Scientist: The target is a DUF4911 domain-containing protein from Desulfonauticus, possibly just one domain of it. The site for our 78-residue minibinder spans target helices and nearby loops.

Target sequence: MFSCRIYLKIPRSEIAYLKFLIEGWDNLAYFTVIDKYKAVVQLVCSKDYLQQVLFFLKKINSELNIDIIYVKEEI

Starting binder sequence: GDEEDEEEEAAIFAASNGKGRRRALILISYLLEFLKVLIRRNPSRKERMLSRLRRVIRRLAPWLSDSEIDELFDRAFG

The two are predicted to dock like this:
């Protein structure tokens, strides 16, 4: 199974909010705070769910101001 | 260390949500639609996901009653 890493920058005040939203995914993705002060976070999910995860992030971006820095797909 | 960071994050979250009731409901609605996709792909996870989702909704929208949460689930999955 191949994993994908999604790197995001979000306002620091939204980190907990995003973390709680991801916790509703029943371990589909792993959430890691890379830099708490620069507000960079990492999501790791299966390649099979990458498009659904990206779609969700784009939808919530209207409310959370998420900047997707980059996505690394493993082949 | 990590307990202090989590308490700080919770306090920041609470402070930032004064205007956030409508936002919370919108985000919960997006989360529900996403979970429909996940459940469709793996139906055996449904009860566990709904149980976790109720806990998440209580944290994101602490003003919602259990019956209001049930209504959200009904609209999404009924």
């Amino acid at each position: 199974m191949f994993s994908c890493r999604i790197y995001l920058k979000i306002p620091r005040s939204e980190i907990a909010y995003l973390k709680f939203l991801i916790e509703g995914w029943d371990n589909l993705a792993y959430f890691t705070v890379i830099d708490k002060y620069k507000a960079v976070v990492q999501l790791v999910c299966s390649k099979d769910y990458l498009q659904q995860v990206l779609f969700f992030l784009k939808k919530i971006n209207s409310e959370l101001n998420i900047d997707i820095i980059y996505v690394k797909e493993e082949i | 260390g990590d307990e202090e960071d989590e308490e700080e994050e919770a306090a920041i979250f609470a402070a930032s949500n004064g205007k956030g009731r409508r936002r919370a409901l919108i985000l919960i609605s997006y989360l529900l639609e996403f979970l429909k996709v996940l459940i469709r792909r793996n139906p055996s996870r449904k009860e566990r996901m709904l149980s976790r989702l109720r806990r998440v909704i209580r944290r994101l929208a602490p003003w919602l009653s259990d019956s209001e949460i049930d209504e959200l689930f009904d609209r999404a999955f009924g």

Colleague: However plausible they seem, the structures and binding effects here are all computed, not measured.

Scientist: What happens with binder mutations E to R at position 6, L to R at 38 and R to Y at 52?

Colleague: E6 in helix 1 grazes target K19, L38 in helix 2 rests against target L28 and Y49, and R52 in helix 3 forms a salt bridge with target D26. The mutant is predicted to be deleterious. R6 has no steady partner, R38 lies against target W25 and L28 while making new hydrogen bonds, and Y52 touches D26 without the charge pairing. Placing a charge among hydrophobic groups may be costly, but no mutation is isolated.

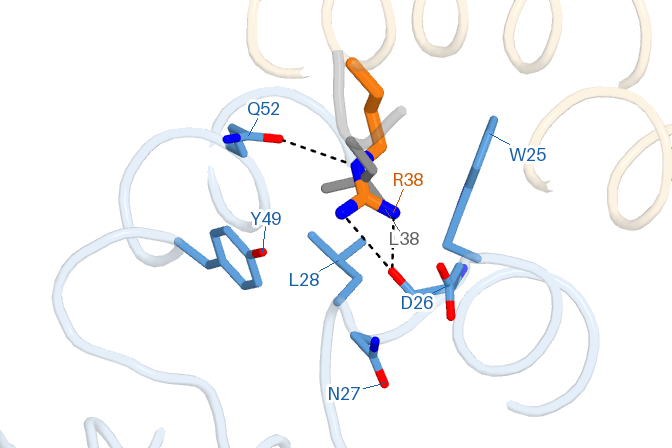
Binder mutation L to R at position 38, with the old side chain gray, the new one orange and target residues, including W25, D26 and L28, blue. Only one of the repeated predictions is pictured each time, with dashes for its possible hydrogen bonds; the description keeps to bonds found in a majority of the models.

Scientist: Back on the starting design, what about F to Q at position 34, R to S at 41 and R to L at 45?

Colleague: F34 in helix 2 nestles among target W25, Q52, V53 and F56. R41 hydrogen-bonds to the backbone of target D48, and loop residue R45 pairs with target D26. Predicted affinity decreases sharply, and no reliable binding arrangement emerges. Removing aromatic packing and polar anchors together probably costs too much.

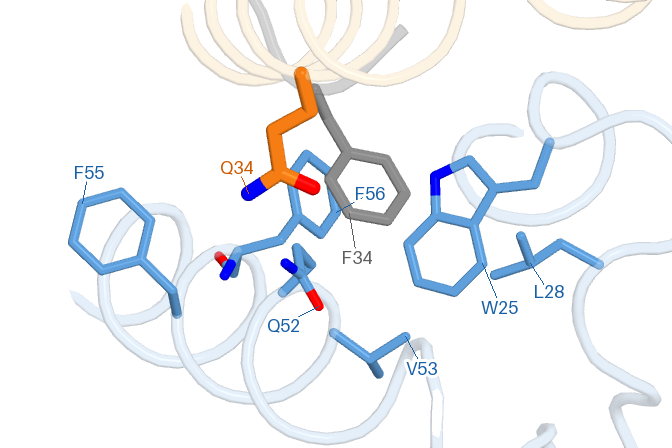
F to Q at position 34, overlaid on the earlier pose near target W25, V53 and F56.

Scientist: And D to R at position 5?

Colleague: D5 in helix 1 forms a salt bridge with target K36. The mutation is predicted to diminish binding. R5 finds no lasting contact, and binder E8 also loses its bridge to K36, suggesting that a positive charge is unwelcome near that lysine.

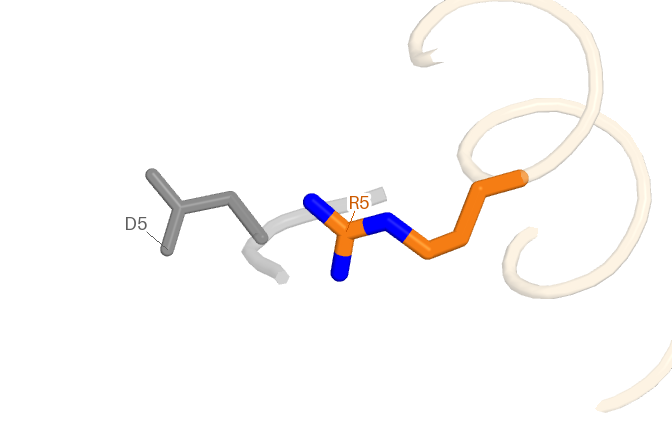
D to R at position 5, with the old binder overlaid on the new pose and no target residue close enough to draw.

Scientist: How about R to Y at position 23, I to Y at 26 and Y to S at 30?

Colleague: Along helix 2, R23 pairs with target E14 and hydrogen-bonds to the backbone of target E63, I26 touches E63, and Y30 leans on target K59 and I60. The combination is predicted to destabilize the complex severely, leaving its geometry uncertain. The loss of arginine's charge and altered packing could both contribute.

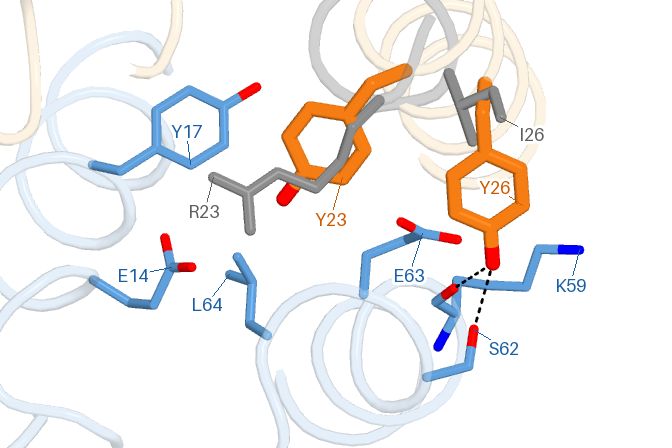
R to Y at position 23 and I to Y at 26, near target E14, Y17 and E63.

Scientist: What does Y to H at position 30 do alone?

Colleague: It replaces that same ring against target K59 and I60. Predicted affinity increases, making this the best design so far. H30 keeps both contacts and adds a hydrogen bond to the K59 backbone. A smaller polar ring may fit this helix surface better.

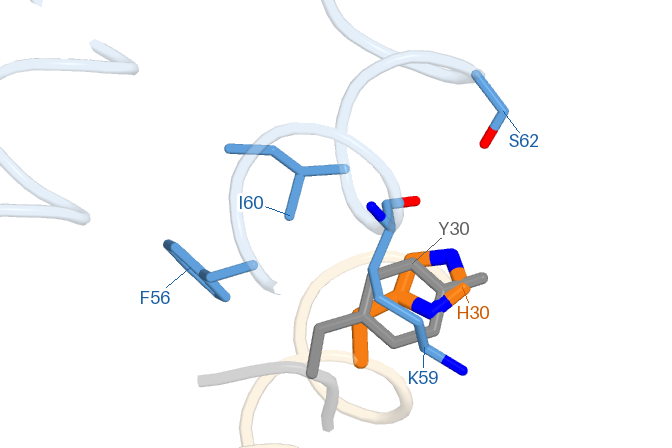
Y to H at position 30, beside target K59 and I60.

Scientist: Keeping H30, what about F to L at position 34, V to L at 37 and R to N at 52?

Colleague: Here F34 touches target W25, L28, Q52, F55 and F56, while V37 only brushes Q52 and F55. R52 meets target D26 and hydrogen-bonds to the target backbone at E23 and G24. The mutant is predicted to be neutral and is set aside. L34 retains W25, Q52 and F56, L37 settles against Q52 and F55, and N52 hydrogen-bonds to D26. Gains may offset losses.

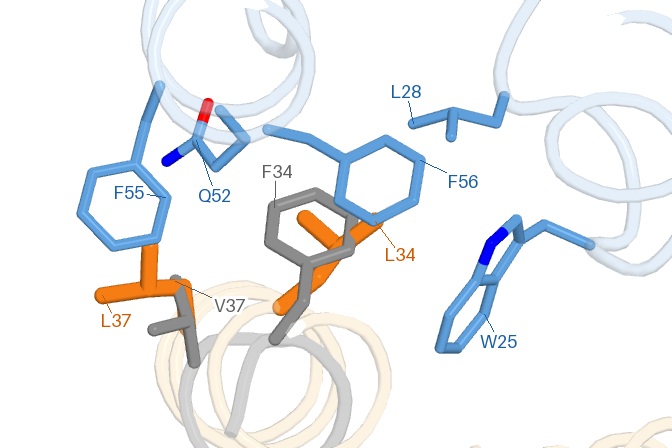
F to L at position 34 and V to L at 37, with target W25, Q52, F55 and F56.

Scientist: And L to M at position 27?

Colleague: In the best design so far, this helix 2 leucine contacts target I60, E63 and L64. Methionine is predicted to boost binding and is kept. It trades L64 for target Y17 and L21, perhaps because its flexible, unbranched chain follows this hydrophobic surface more easily.

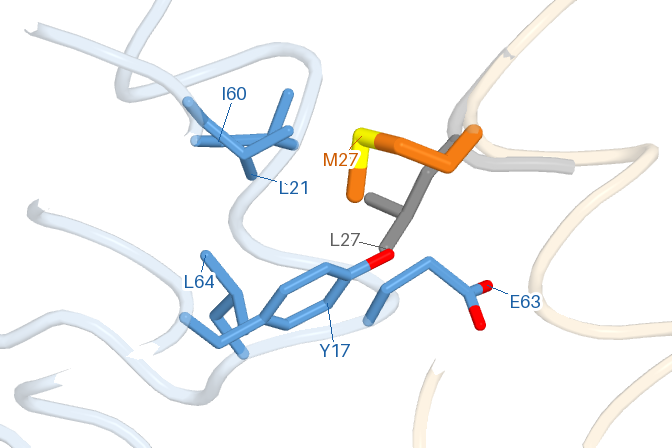
L to M at position 27, among target Y17, L21, I60 and E63.

Scientist: What about L to A at position 35?

Colleague: L35, also in helix 2, sits against target W25. This mutation is predicted to be beneficial, so it carries forward. Alanine still touches W25, binder M49 now reaches that ring too, and binder N42 hydrogen-bonds to target Y49. Trimming the side chain may let its neighbors settle closer.

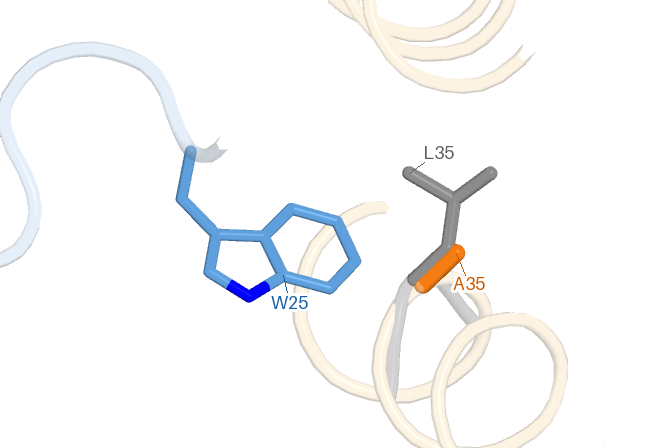
L to A at position 35, beside target W25.

Scientist: Suppose we add M to F at position 49, R to N at 52 and V to L at 56?

Colleague: In helix 3, M49 touches target W25, R52 meets target D26, and V56 contacts target F20 and G24. The trio is predicted to stabilize the complex and joins the best design so far. All three new residues touch W25. F49 also reaches target Y49, and N52 hydrogen-bonds to both the backbone and side chain of D26. A snugger fit around this target loop is the likely reason, though no single mutation can take the credit.

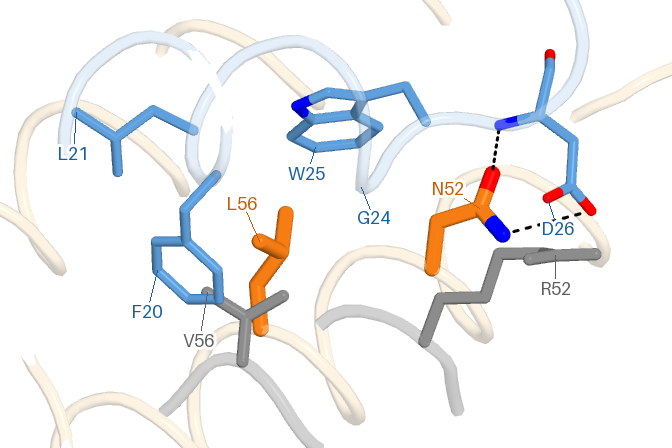
R to N at position 52 and V to L at 56, with target F20, G24, W25 and D26.

Scientist: From there, what about R to A at position 23, F to Y at 34 and R to K at 48?

Colleague: R23 holds target E14 and the E63 backbone, F34 occupies the patch around target W25 and F56, and R48 in helix 3 touches target D26. The mutant is predicted to be strongly deleterious, with no trustworthy pose to inspect. Losing the salt bridge or burying tyrosine's hydroxyl could be responsible, but the effects cannot be separated.

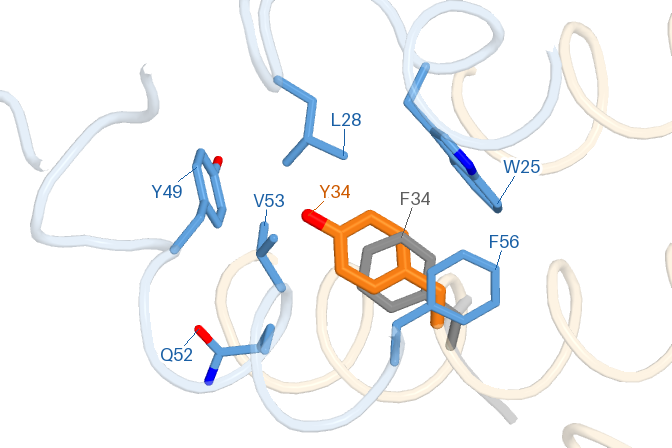
F to Y at position 34, overlaid on the earlier pose among target W25, L28 and F56.

Scientist: And just R to M at position 48?

Colleague: R48 lies against target D26, by now without a salt bridge. Predicted affinity is about unchanged, so arginine stays. Methionine makes the same contact, suggesting that the charge is dispensable here.

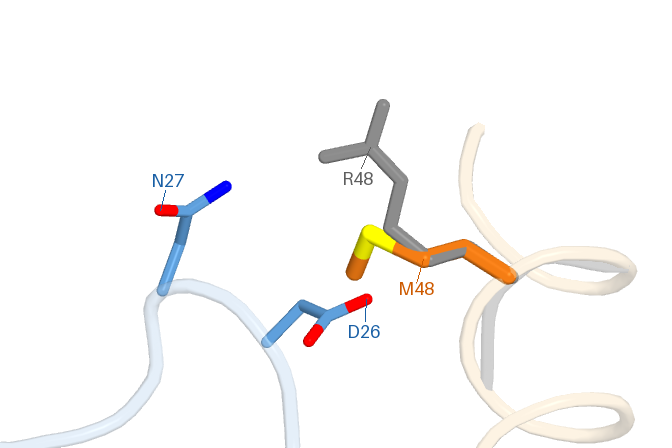
R to M at position 48, near target D26 and N27.

Scientist: What about R to G at position 59?

Colleague: This helix 3 arginine rests on target F20. The mutation is predicted to be neutral and is not adopted. Glycine scarcely reaches F20, but binder F13, L56 and L60 may already cover that ring adequately.

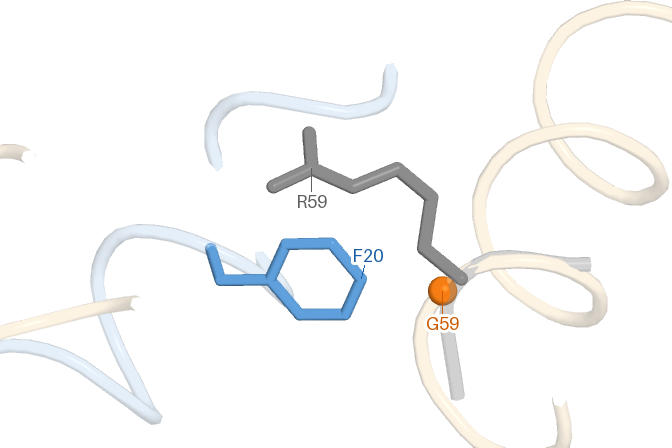
R to G at position 59, beside target F20.

Scientist: How does E to Q at position 9 fare?

Colleague: E9 in helix 1 forms a salt bridge with target K19. Predicted affinity holds about level, and E9 remains. Glutamine has no steady contact, so the bridge probably adds little, as is common when water competes for charged groups.

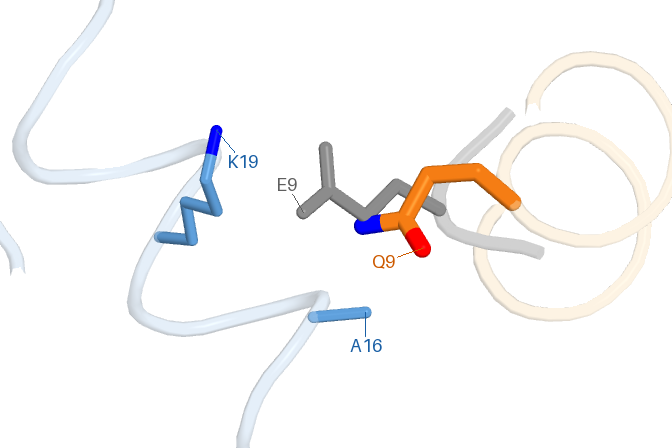
E to Q at position 9, near target A16 and K19.

Scientist: And E to L at position 9?

Colleague: Again the starting point is the pairing with target K19. The effect is predicted to be neutral, so leucine is not kept. It contacts target A16 and F20, and binder D5 takes over K19, while binder R23 loses its hydrogen bond to target E63. These shifts may be minor or may cancel.

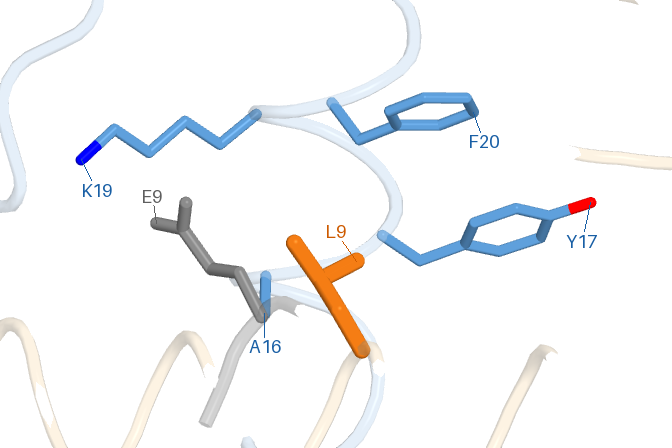
E to L at position 9, with target A16, K19 and F20.

Scientist: What about M to F at position 27?

Colleague: M27 fits among target Y17, L21, I60 and E63. Phenylalanine is predicted to diminish binding. It keeps those partners and adds target L64, so the contacts alone do not explain the result. A rigid ring may fit less comfortably than a flexible chain.

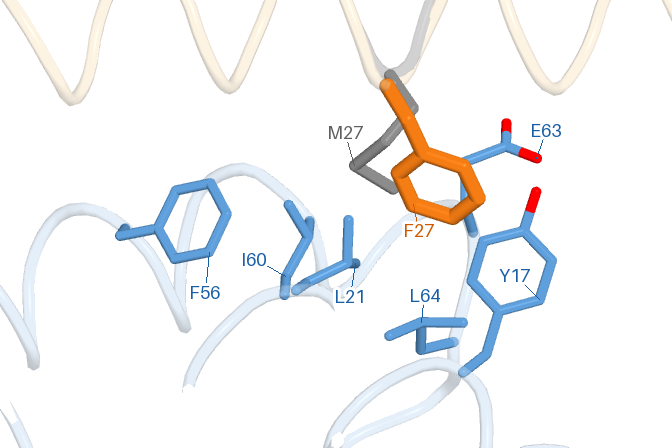
M to F at position 27, among target Y17, L21, I60 and L64.

Scientist: And N to T at position 52?

Colleague: N52 lies along target G24, W25 and D26, hydrogen-bonding to D26. With threonine, predicted affinity decreases. Only the W25 contact survives, probably because the shorter, branched side chain cannot reproduce the amide's hydrogen bonds.

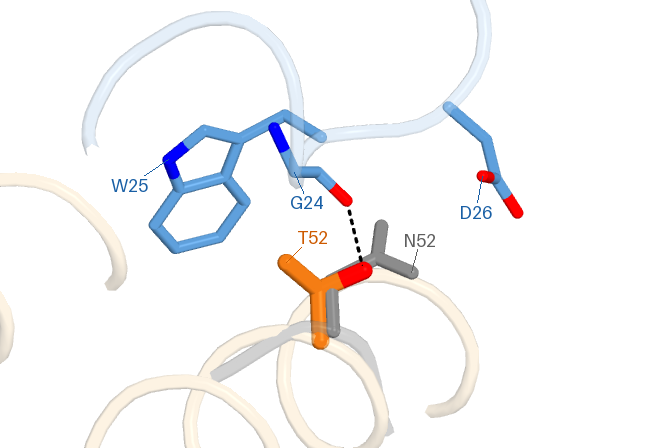
N to T at position 52, beside target G24, W25 and D26.

Scientist: What does E to W at position 9 do?

Colleague: It replaces the glutamate paired with target K19. The mutation is predicted to be neutral and is left out. Despite its size, tryptophan finds no stable partner, which fits a position that contributes little.

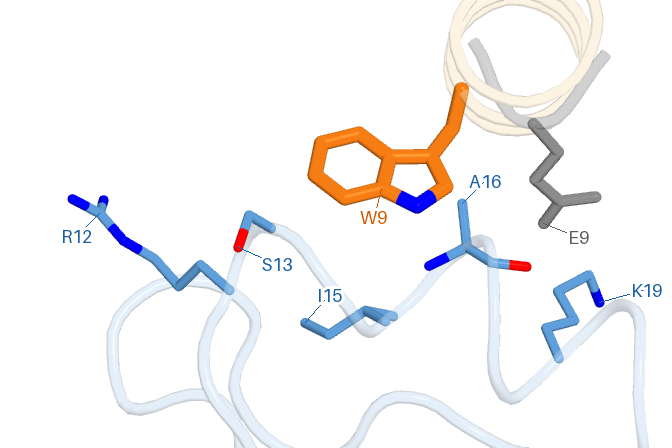
E to W at position 9, near target R12, A16 and K19.

Scientist: And F to Q at position 34, by itself?

Colleague: F34 contacts target W25, L28, Q52, V53 and F56. This single mutation is predicted to destabilize the complex greatly. Glutamine retains only W25 and F56, and binder R41 loses its salt bridge to target D48. A polar amide is probably a poor filler for this largely hydrophobic patch.

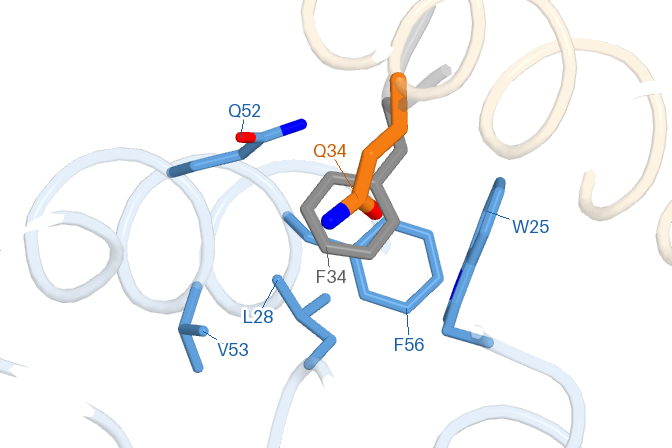
F to Q at position 34, among target W25, L28, V53 and F56.

Scientist: Which design comes out best overall?

Colleague: The one carrying M27, H30, A35, F49, N52 and L56. It is predicted to bind far better than the start, with a confidently modelled interface.

Final binder sequence: GDEEDEEEEAAIFAASNGKGRRRALIMISHLLEFAKVLIRRNPSRKERFLSNLRRLIRRLAPWLSDSEIDELFDRAFG

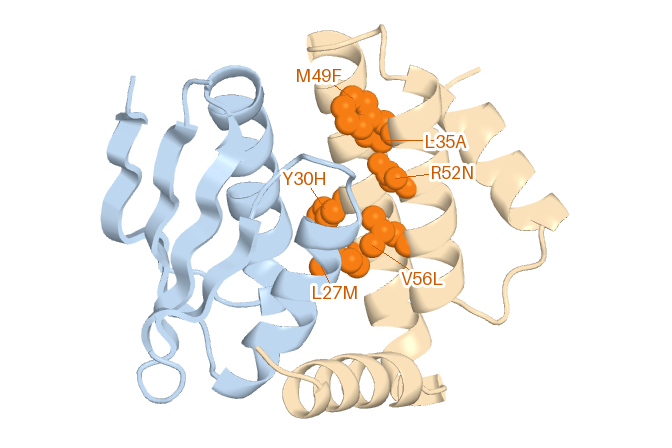
The whole final complex, with the target pale blue, the binder pale orange and side chains that differ from the start as orange spheres.

Scientist: So what does this target want from a binder?

Colleague: The predictions favor hydrophobic packing from helices 2 and 3 around target W25 and its neighbors. On the binder, that means phenylalanine at 34, although leucine is tolerated in one combination, flexible methionine at 27, histidine at 30 and a small residue at 35. F49 and L56 are favored as a group with N52, whose amide engages target D26. R23 and R41 supply flanking salt bridges, though their individual worth is untested. Positions 9, 48 and 59 tolerate the replacements tried.

The predictions argue against glutamine at 34, phenylalanine at 27, threonine at 52 and arginine at 5. Less certainly, because these mutations come with others, they also discourage a charge at 38, tyrosine at 34 and removing R23.